Nanobody substitutions against a ketoreductase domain protein

The target is a ketoreductase (KR) domain-containing protein from Eurotiomycetidae: MGGTEDGRKSVLITGCSPGGIGNSLAREFHRNGLRVFATARDAKTIEDLASIGVETLSLTVDDEKSVRQCFEDIKGKLGEKGLDYLVNNA

The starting nanobody, numbered sequentially along its chain: EVQLVESGGGQVETGGSLRLSCQASGSTFSKYIMAWFRQRPGKEREFVATISEKGDTTTYGSSVKGRFTISRDNAKSTVYLQMNSLKPEDTAVYYCYALSRFSQSWGQGTQVTVSS

In silico complex, binder last:
Amino acid sequence: MGGTEDGRKSVLITGCSPGGIGNSLAREFHRNGLRVFATARDAKTIEDLASIGVETLSLTVDDEKSVRQCFEDIKGKLGEKGLDYLVNNA
Amino acid sequence: EVQLVESGGGQVETGGSLRLSCQASGSTFSKYIMAWFRQRPGKEREFVATISEKGDTTTYGSSVKGRFTISRDNAKSTVYLQMNSLKPEDTAVYYCYALSRFSQSWGQGTQVTVSS
Repeated sequence: MGGTEDGRKSVLITGCSPGGIGNSLAREFHRNGLRVFATARDAKTIEDLASIGVETLSLTVDDEKSVRQCFEDIKGKLGEKGLDYLVNNA
Repeated sequence: EVQLVESGGGQVETGGSLRLSCQASGSTFSKYIMAWFRQRPGKEREFVATISEKGDTTTYGSSVKGRFTISRDNAKSTVYLQMNSLKPEDTAVYYCYALSRFSQSWGQGTQVTVSS
């Protein structure tokens, strides 16, 4: 039962550090009703996104274990719905 | 991958109207969420409007809500931005943006200049 109570389409955005286009996309997709998973190497650097309700995760895109863990975490949150969109910005 | 070409930009007086078009090619258009962004002089790129794949859900940035309308014609692979009641602060390069499952694309932009 790890799914959302609405039918929001989901998006994972990599490279969401403040000042970059990934951060902007995360904010706007969130405001537009998408379920946004925003990542940075250290999620503490994107607390601005977390403060508005964006779901944040740490992801080091060139570390296979980090990538696997991040997708397993997201899979657990989405359940059988799966990820609808990926923005590979990092 | 989808290629996007914006058109319809130009110079218009305050209070005027313009309609921007964005033609998509190279992929199945109906799979894309479409959006418009703009970049005002000296500012970062900011959100203007988005429209769902089927066109049944639209959202707008607060500064354009009630004045701008996004629409799409999937048969023509085109997204539109109708801009009414234009103000000098709407002067910007307007960019078309497309997002599908694993692909995103930006257009090269069209200039809109609103004069006093």

All structures and changes in binding are computed predictions, not measurements.

1. Problem: The template, meaning the best design so far, is the starting nanobody. Its CDR2 residue T50 rests on target N32, E53 forms a salt bridge with target K9 and a hydrogen bond with Y85, and CDR3 residue Y97 lies against target L25 and F29. If we introduce T50H+E53Q+Y97F, should we expect the binder to improve? Solution: No, expect a decline. The mutant has no reliable pose, and the three substitutions cannot be judged separately.

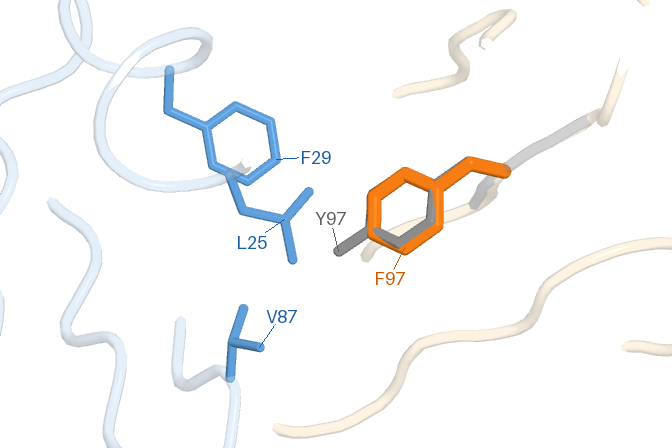
Y97F overlaid on the template's pose near target L25, F29 and V87, with the old side chain gray, the new one orange and target residues blue. Dashes in these pictures mark polar contacts in a single prediction; the text goes by what most predictions agree on, which may be fewer bonds.

2. Problem: Binder E53 pairs with target K9. In CDR3, R101 hydrogen-bonds to the backbone of target L83 and L86, and F102 leans on L86. Assume E53F+R101Y+F102W is introduced. Is binding predicted to drop? Solution: Yes, it is predicted to drop. No convincing complex emerges. Three larger aromatic groups may be hard to accommodate together.

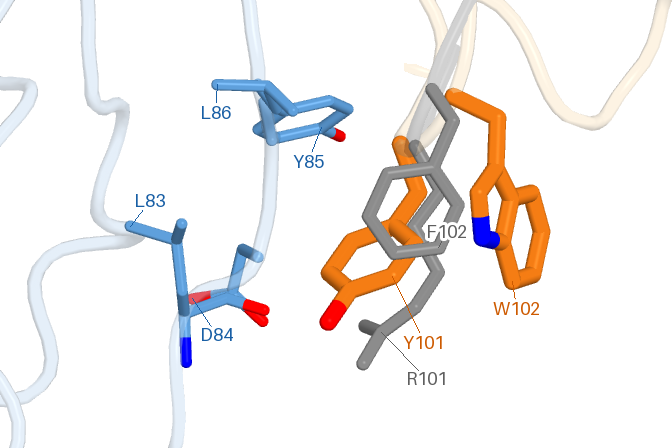
R101Y+F102W overlaid on the template's pose beside target L83, D84, Y85 and L86.

3. Problem: Binder I33, in CDR1, sits against target Y85, and binder T50 against target N32. Does I33V+T50G compromise predicted binding relative to the template? Solution: Yes, it does, and the pose becomes uncertain. Both substitutions remove side-chain atoms, which could leave gaps at the interface.

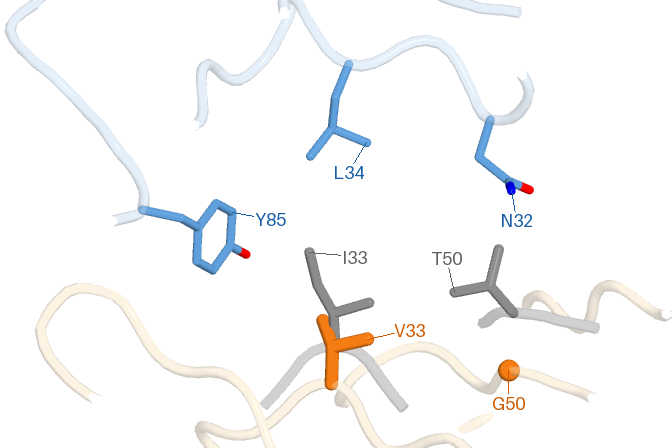
I33V+T50G with target N32, L34 and Y85.

4. Problem: Binder T59, in CDR2, touches and hydrogen-bonds to target N32. In CDR3, L99 nestles among target F29, Y85 and V87, while S100 grazes Y85. Does T59I+L99M+S100F leave predicted binding unchanged? Solution: No, it goes down, with no dependable pose. Losing the threonine hydroxyl or crowding CDR3 might each contribute.

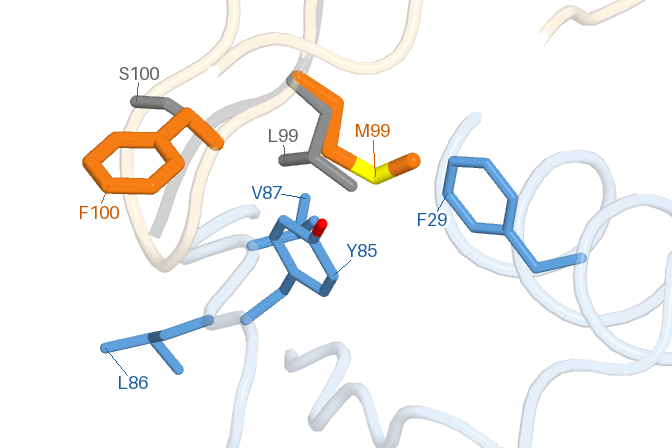
L99M+S100F overlaid on the template's pose with target F29, Y85, L86 and V87.

5. Problem: Binder Y97 covers L25 on a target helix and nearby F29. Does predicted binding get worse or better with Y97D? Solution: Worse, most likely. The model cannot place this mutant with confidence. Aspartate probably supplies too little nonpolar surface and puts a charge against hydrophobic side chains, where shedding water is costly.

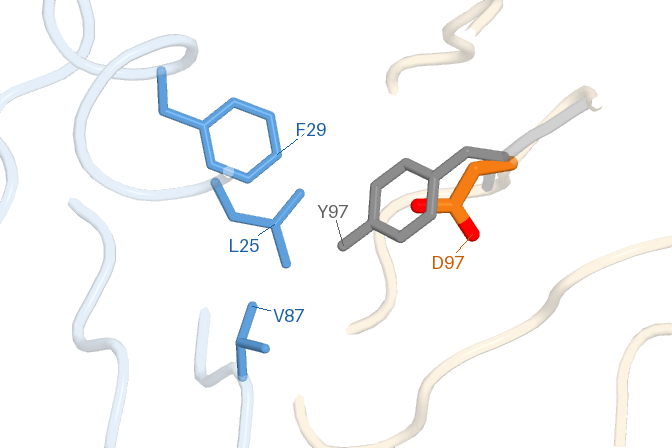
Y97D overlaid on the template's pose near target L25, F29 and V87.

6. Problem: Binder L99 contacts target F29, Y85 and V87, and binder F102 contacts target L86. Would L99M+F102V be considered an affinity-maturing change? Solution: No, it erodes predicted affinity, and the binding mode is unresolved. A longer chain at 99 may fit poorly, or valine may be too small to replace the ring at 102.

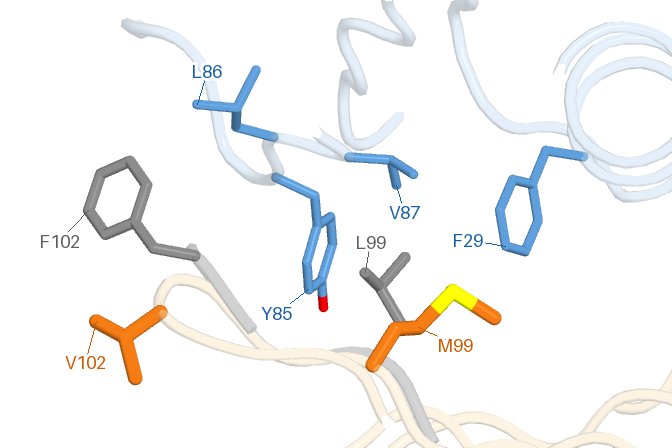
L99M+F102V overlaid on the template's pose with target F29, Y85, L86 and V87.

7. Problem: Binder T50 meets target N32, while binder S100 only brushes target Y85. If we introduce T50D+S100I, should we expect an improvement? Solution: No, expect a decline, so the starting nanobody remains the template. Without a trustworthy pose, the effects of added charge at 50 and added bulk at 100 cannot be told apart.

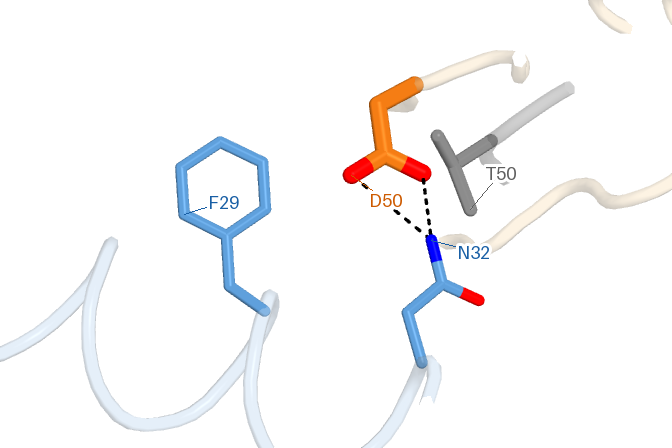
T50D with target F29 and N32.

8. Problem: In CDR3, L99 lies against target F29, Y85 and V87, and S103 just reaches target L86. Assume L99V+S103R is introduced. Is binding predicted to drop? Solution: No, it is predicted to rise sharply, and this mutant becomes the template. V99 keeps target F29 and Y85, while R103 still only skims L86. Elsewhere, binder I33 gains contact with target F29, and framework F37 with target I21. Binder T59 moves its hydrogen bond from target N32 to E28, and binder F102 loosens its hold on target L86. The compact valine may let the surfaces settle differently, but neither substitution is tested alone.

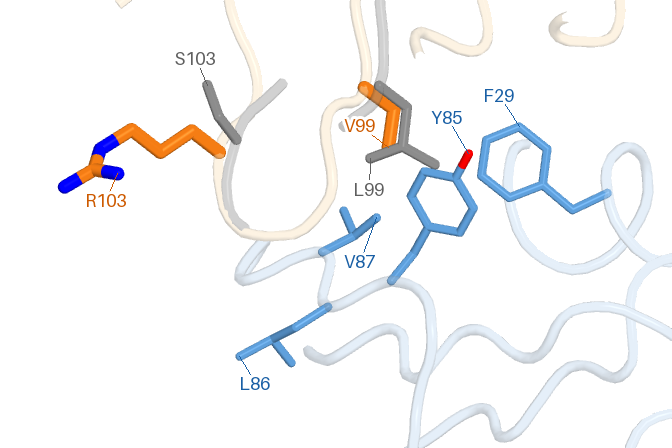
L99V+S103R with target F29, Y85, L86 and V87.

9. Problem: Binder M34, in CDR1, has no lasting contact with the target. Binder S100 and F102 lightly touch target Y85 and L86, respectively. Does M34L+S100A+F102Y compromise predicted binding? Solution: No, it is an improvement, and all three substitutions enter the template. L34 stays clear of the target, A100 and Y102 remain marginal contacts, and binder E53 loses its hydrogen bond to target Y85. The contacts do not explain the gain.

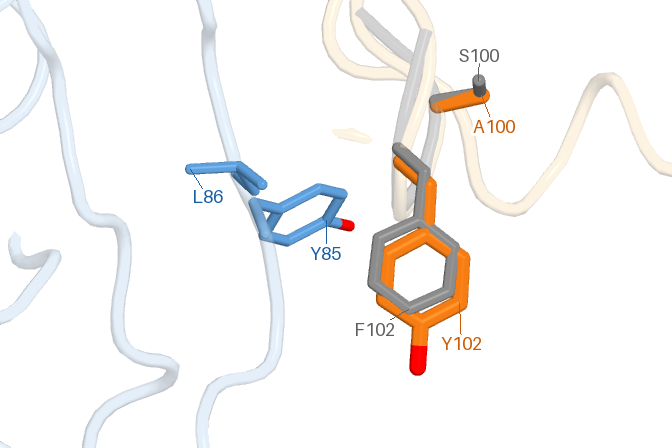
S100A+F102Y beside target Y85 and L86.

10. Problem: Binder Y102 makes only glancing contact with target L86. Does Y102A leave predicted binding unchanged? Solution: No, it goes down steeply, and no well-defined pose remains. The ring evidently matters more than its light contact suggests, perhaps by supporting the shape of CDR3 or shielding the neighboring target strand.

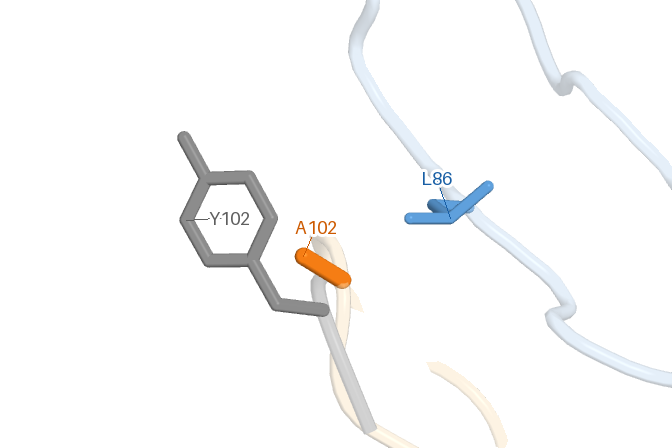
Y102A beside target L86.

11. Problem: Binder K31, in CDR1, makes a backbone hydrogen bond to target Y85. Binder T50 skims target E28, F29 and N32, and binder E53 pairs with target K9. Does predicted binding get worse or better with K31E+T50Q+E53F? Solution: Much worse, most likely, and the pose is in doubt. A charge reversal and two larger side chains arrive together, so no single cause can be assigned.

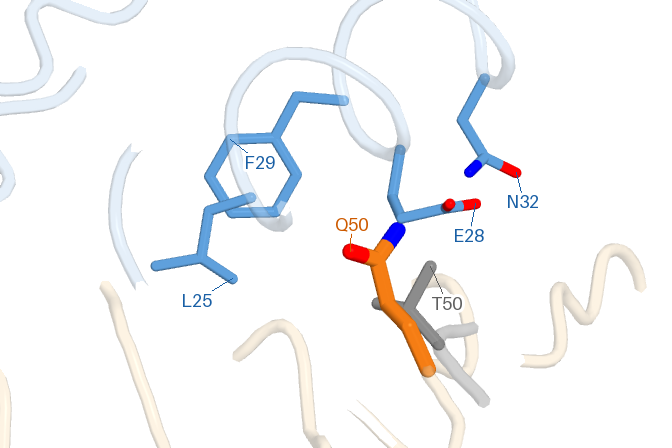
T50Q with target L25, E28, F29 and N32.

12. Problem: Binder Q104, in CDR3, hydrogen-bonds to the backbone of target L86 and N88 and rests on V87. Would Q104I be considered affinity-maturing? Solution: No, it severely erodes predicted affinity. No credible complex is found. A glutamine amide can both donate and accept hydrogen bonds along a strand's edge, whereas the isoleucine side chain does neither and probably leaves those backbone groups unsatisfied.

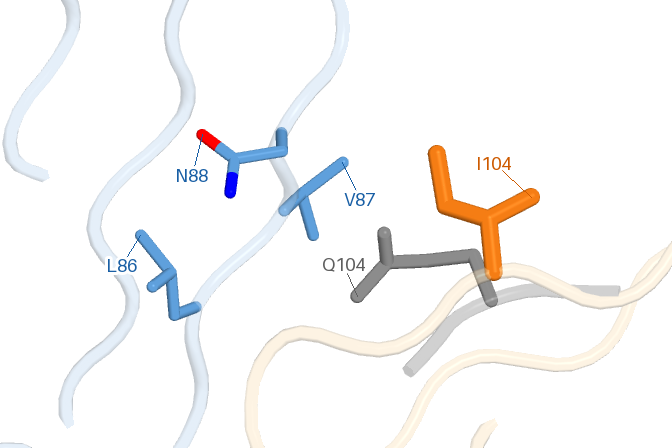
Q104I overlaid on the template's pose along target L86, V87 and N88.

13. Problem: In the current template, binder V99 fits against target F29, Y85 and V87. If we introduce V99M, should we expect an improvement? Solution: No, expect a large decline, with no settled pose. Both residues are hydrophobic, so shape is the likely issue: methionine is longer and more flexible than this site seems to allow. It is also present in mutants 4 and 6, which both decline.

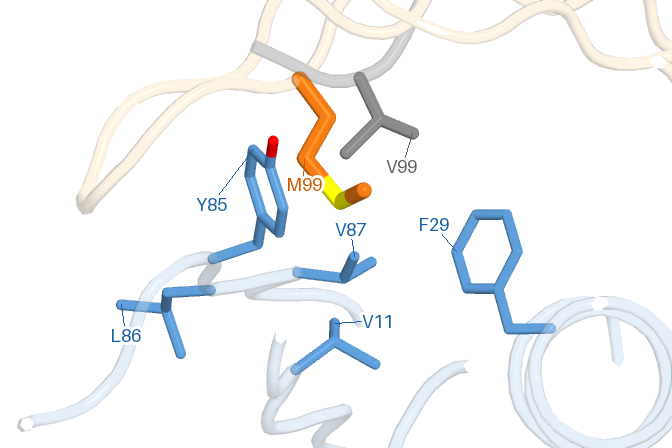
V99M with target V11, F29, Y85, L86 and V87.

14. Problem: Binder I33 now lies against target F29 and Y85, and binder Y97 against target L25. Assume I33V+Y97V is introduced. Is binding predicted to drop? Solution: Yes, it is predicted to drop heavily, and the placement is unreliable. Both side chains shrink and may no longer fill the space over this hydrophobic patch, though their shares of the loss are unknown.

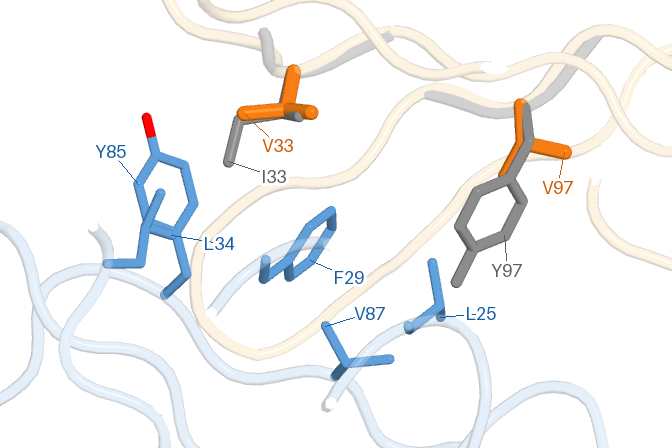
I33V+Y97V overlaid on the template's pose with target L25, F29, L34, Y85 and V87.

15. Problem: Binder I33 spans the rings of target F29 and Y85. Does I33V alone compromise predicted binding? Solution: Yes, greatly, and again the pose is uncertain. Valine is just one carbon smaller, which suggests that isoleucine's extra reach is needed here. This substitution could account for the decline of mutant 14, so that result says little about Y97V.

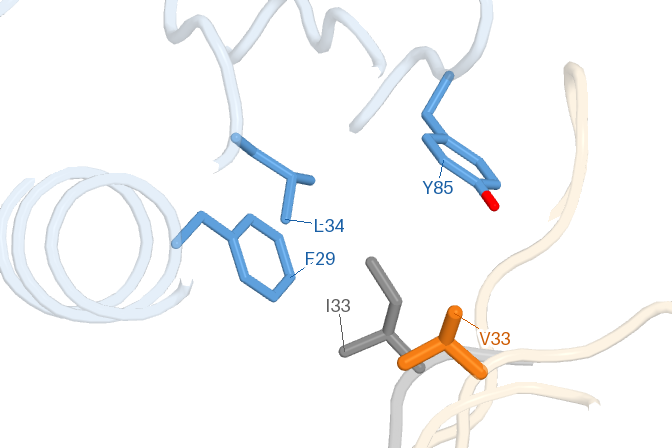
I33V with target F29, L34 and Y85.

16. Problem: Binder T57, in CDR2, is only just in contact with target N32. Does T57S leave predicted binding unchanged? Solution: No, it goes up, and S57 joins the template. Serine hydrogen-bonds to both the backbone and side chain of target N32, although binder R101 loses a contact with target D84. Removing the methyl group plausibly lets the hydroxyl approach at a better angle.

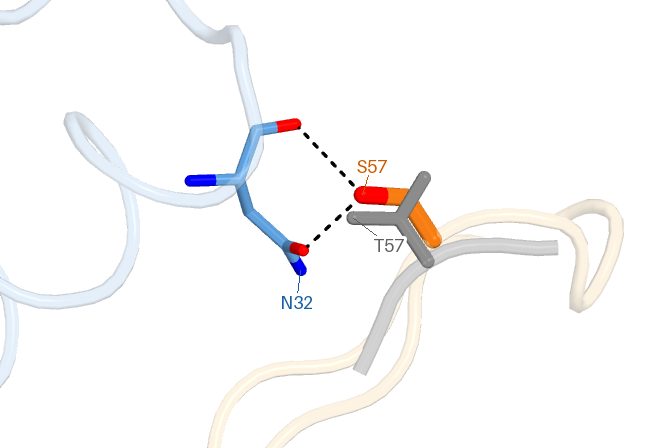
T57S beside target N32.

17. Problem: Binder E53 lies along target K9, in a loop, and forms a salt bridge with it. Does predicted binding get worse or better with E53L? Solution: Most likely neither, so the template keeps E53. L53 merely grazes target K9 and Y85. Binder I33 gains contact with target L34, and binder T50 with target E28 and F29. Meanwhile, binder S57 and R101 lose their hydrogen bonds to the backbone of target N32 and L83, respectively, and binder V99 loses contact with target F29. These changes may offset one another. The salt bridge appears dispensable, so its loss need not explain mutants 1, 2 and 11.

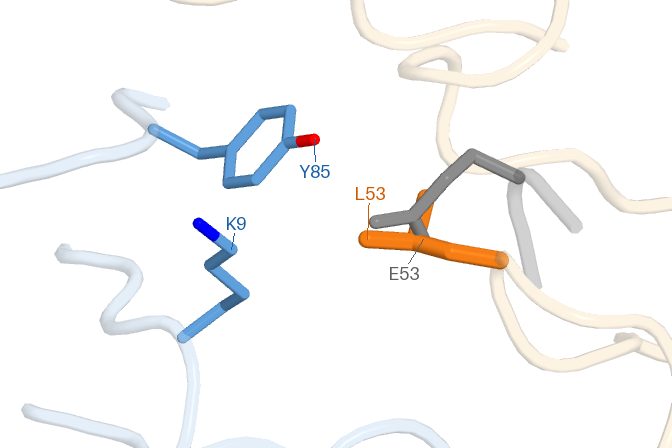
E53L with target K9 and Y85.

The best design is mutant 16, which carries M34L+T57S+L99V+S100A+F102Y+S103R. It has a confidently modelled interface and is predicted to bind far better than the starting nanobody: EVQLVESGGGQVETGGSLRLSCQASGSTFSKYILAWFRQRPGKEREFVATISEKGDSTTYGSSVKGRFTISRDNAKSTVYLQMNSLKPEDTAVYYCYAVARYRQSWGQGTQVTVSS

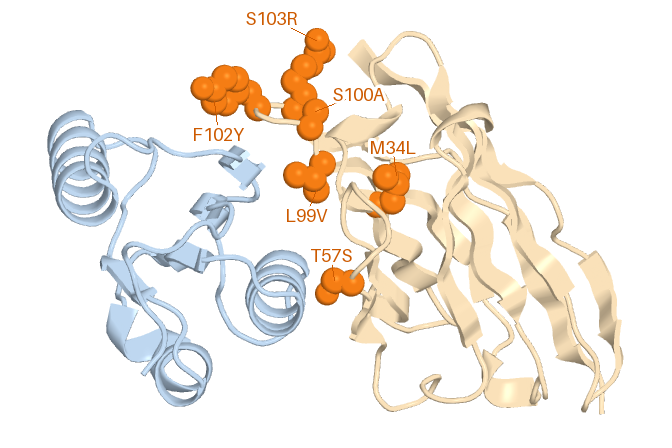
The final complex, with the target pale blue, the binder pale orange and the side chains that differ from the start as orange spheres.

Against this target, the predictions favor closely fitted hydrophobic side chains over target L25, F29, Y85 and V87. The binder does best with isoleucine at 33, compact valine at 99 and tyrosine retained at 97. Its framework residues F37, R45 and W106 cover target I21, and F47 meets target E28, though none of these is varied.

Around that patch, the predictions favor well-placed hydrogen bonds. Binder Q104 and R101 engage the target backbone between L83 and N88, with an aromatic ring at binder position 102 against target L86. In CDR2, a small serine at 57 and the backbone of T58 bond to target N32, while T59 bonds to target E28. Binder position 53 accepts leucine about as well as glutamate.

The binder substitutions to avoid, on these predictions, are valine at 33, aspartate at 97, methionine at 99, alanine at 102 and isoleucine at 104. Every mutant that replaces binder T50 also declines, but always with other substitutions present, so keeping that threonine is only a precaution.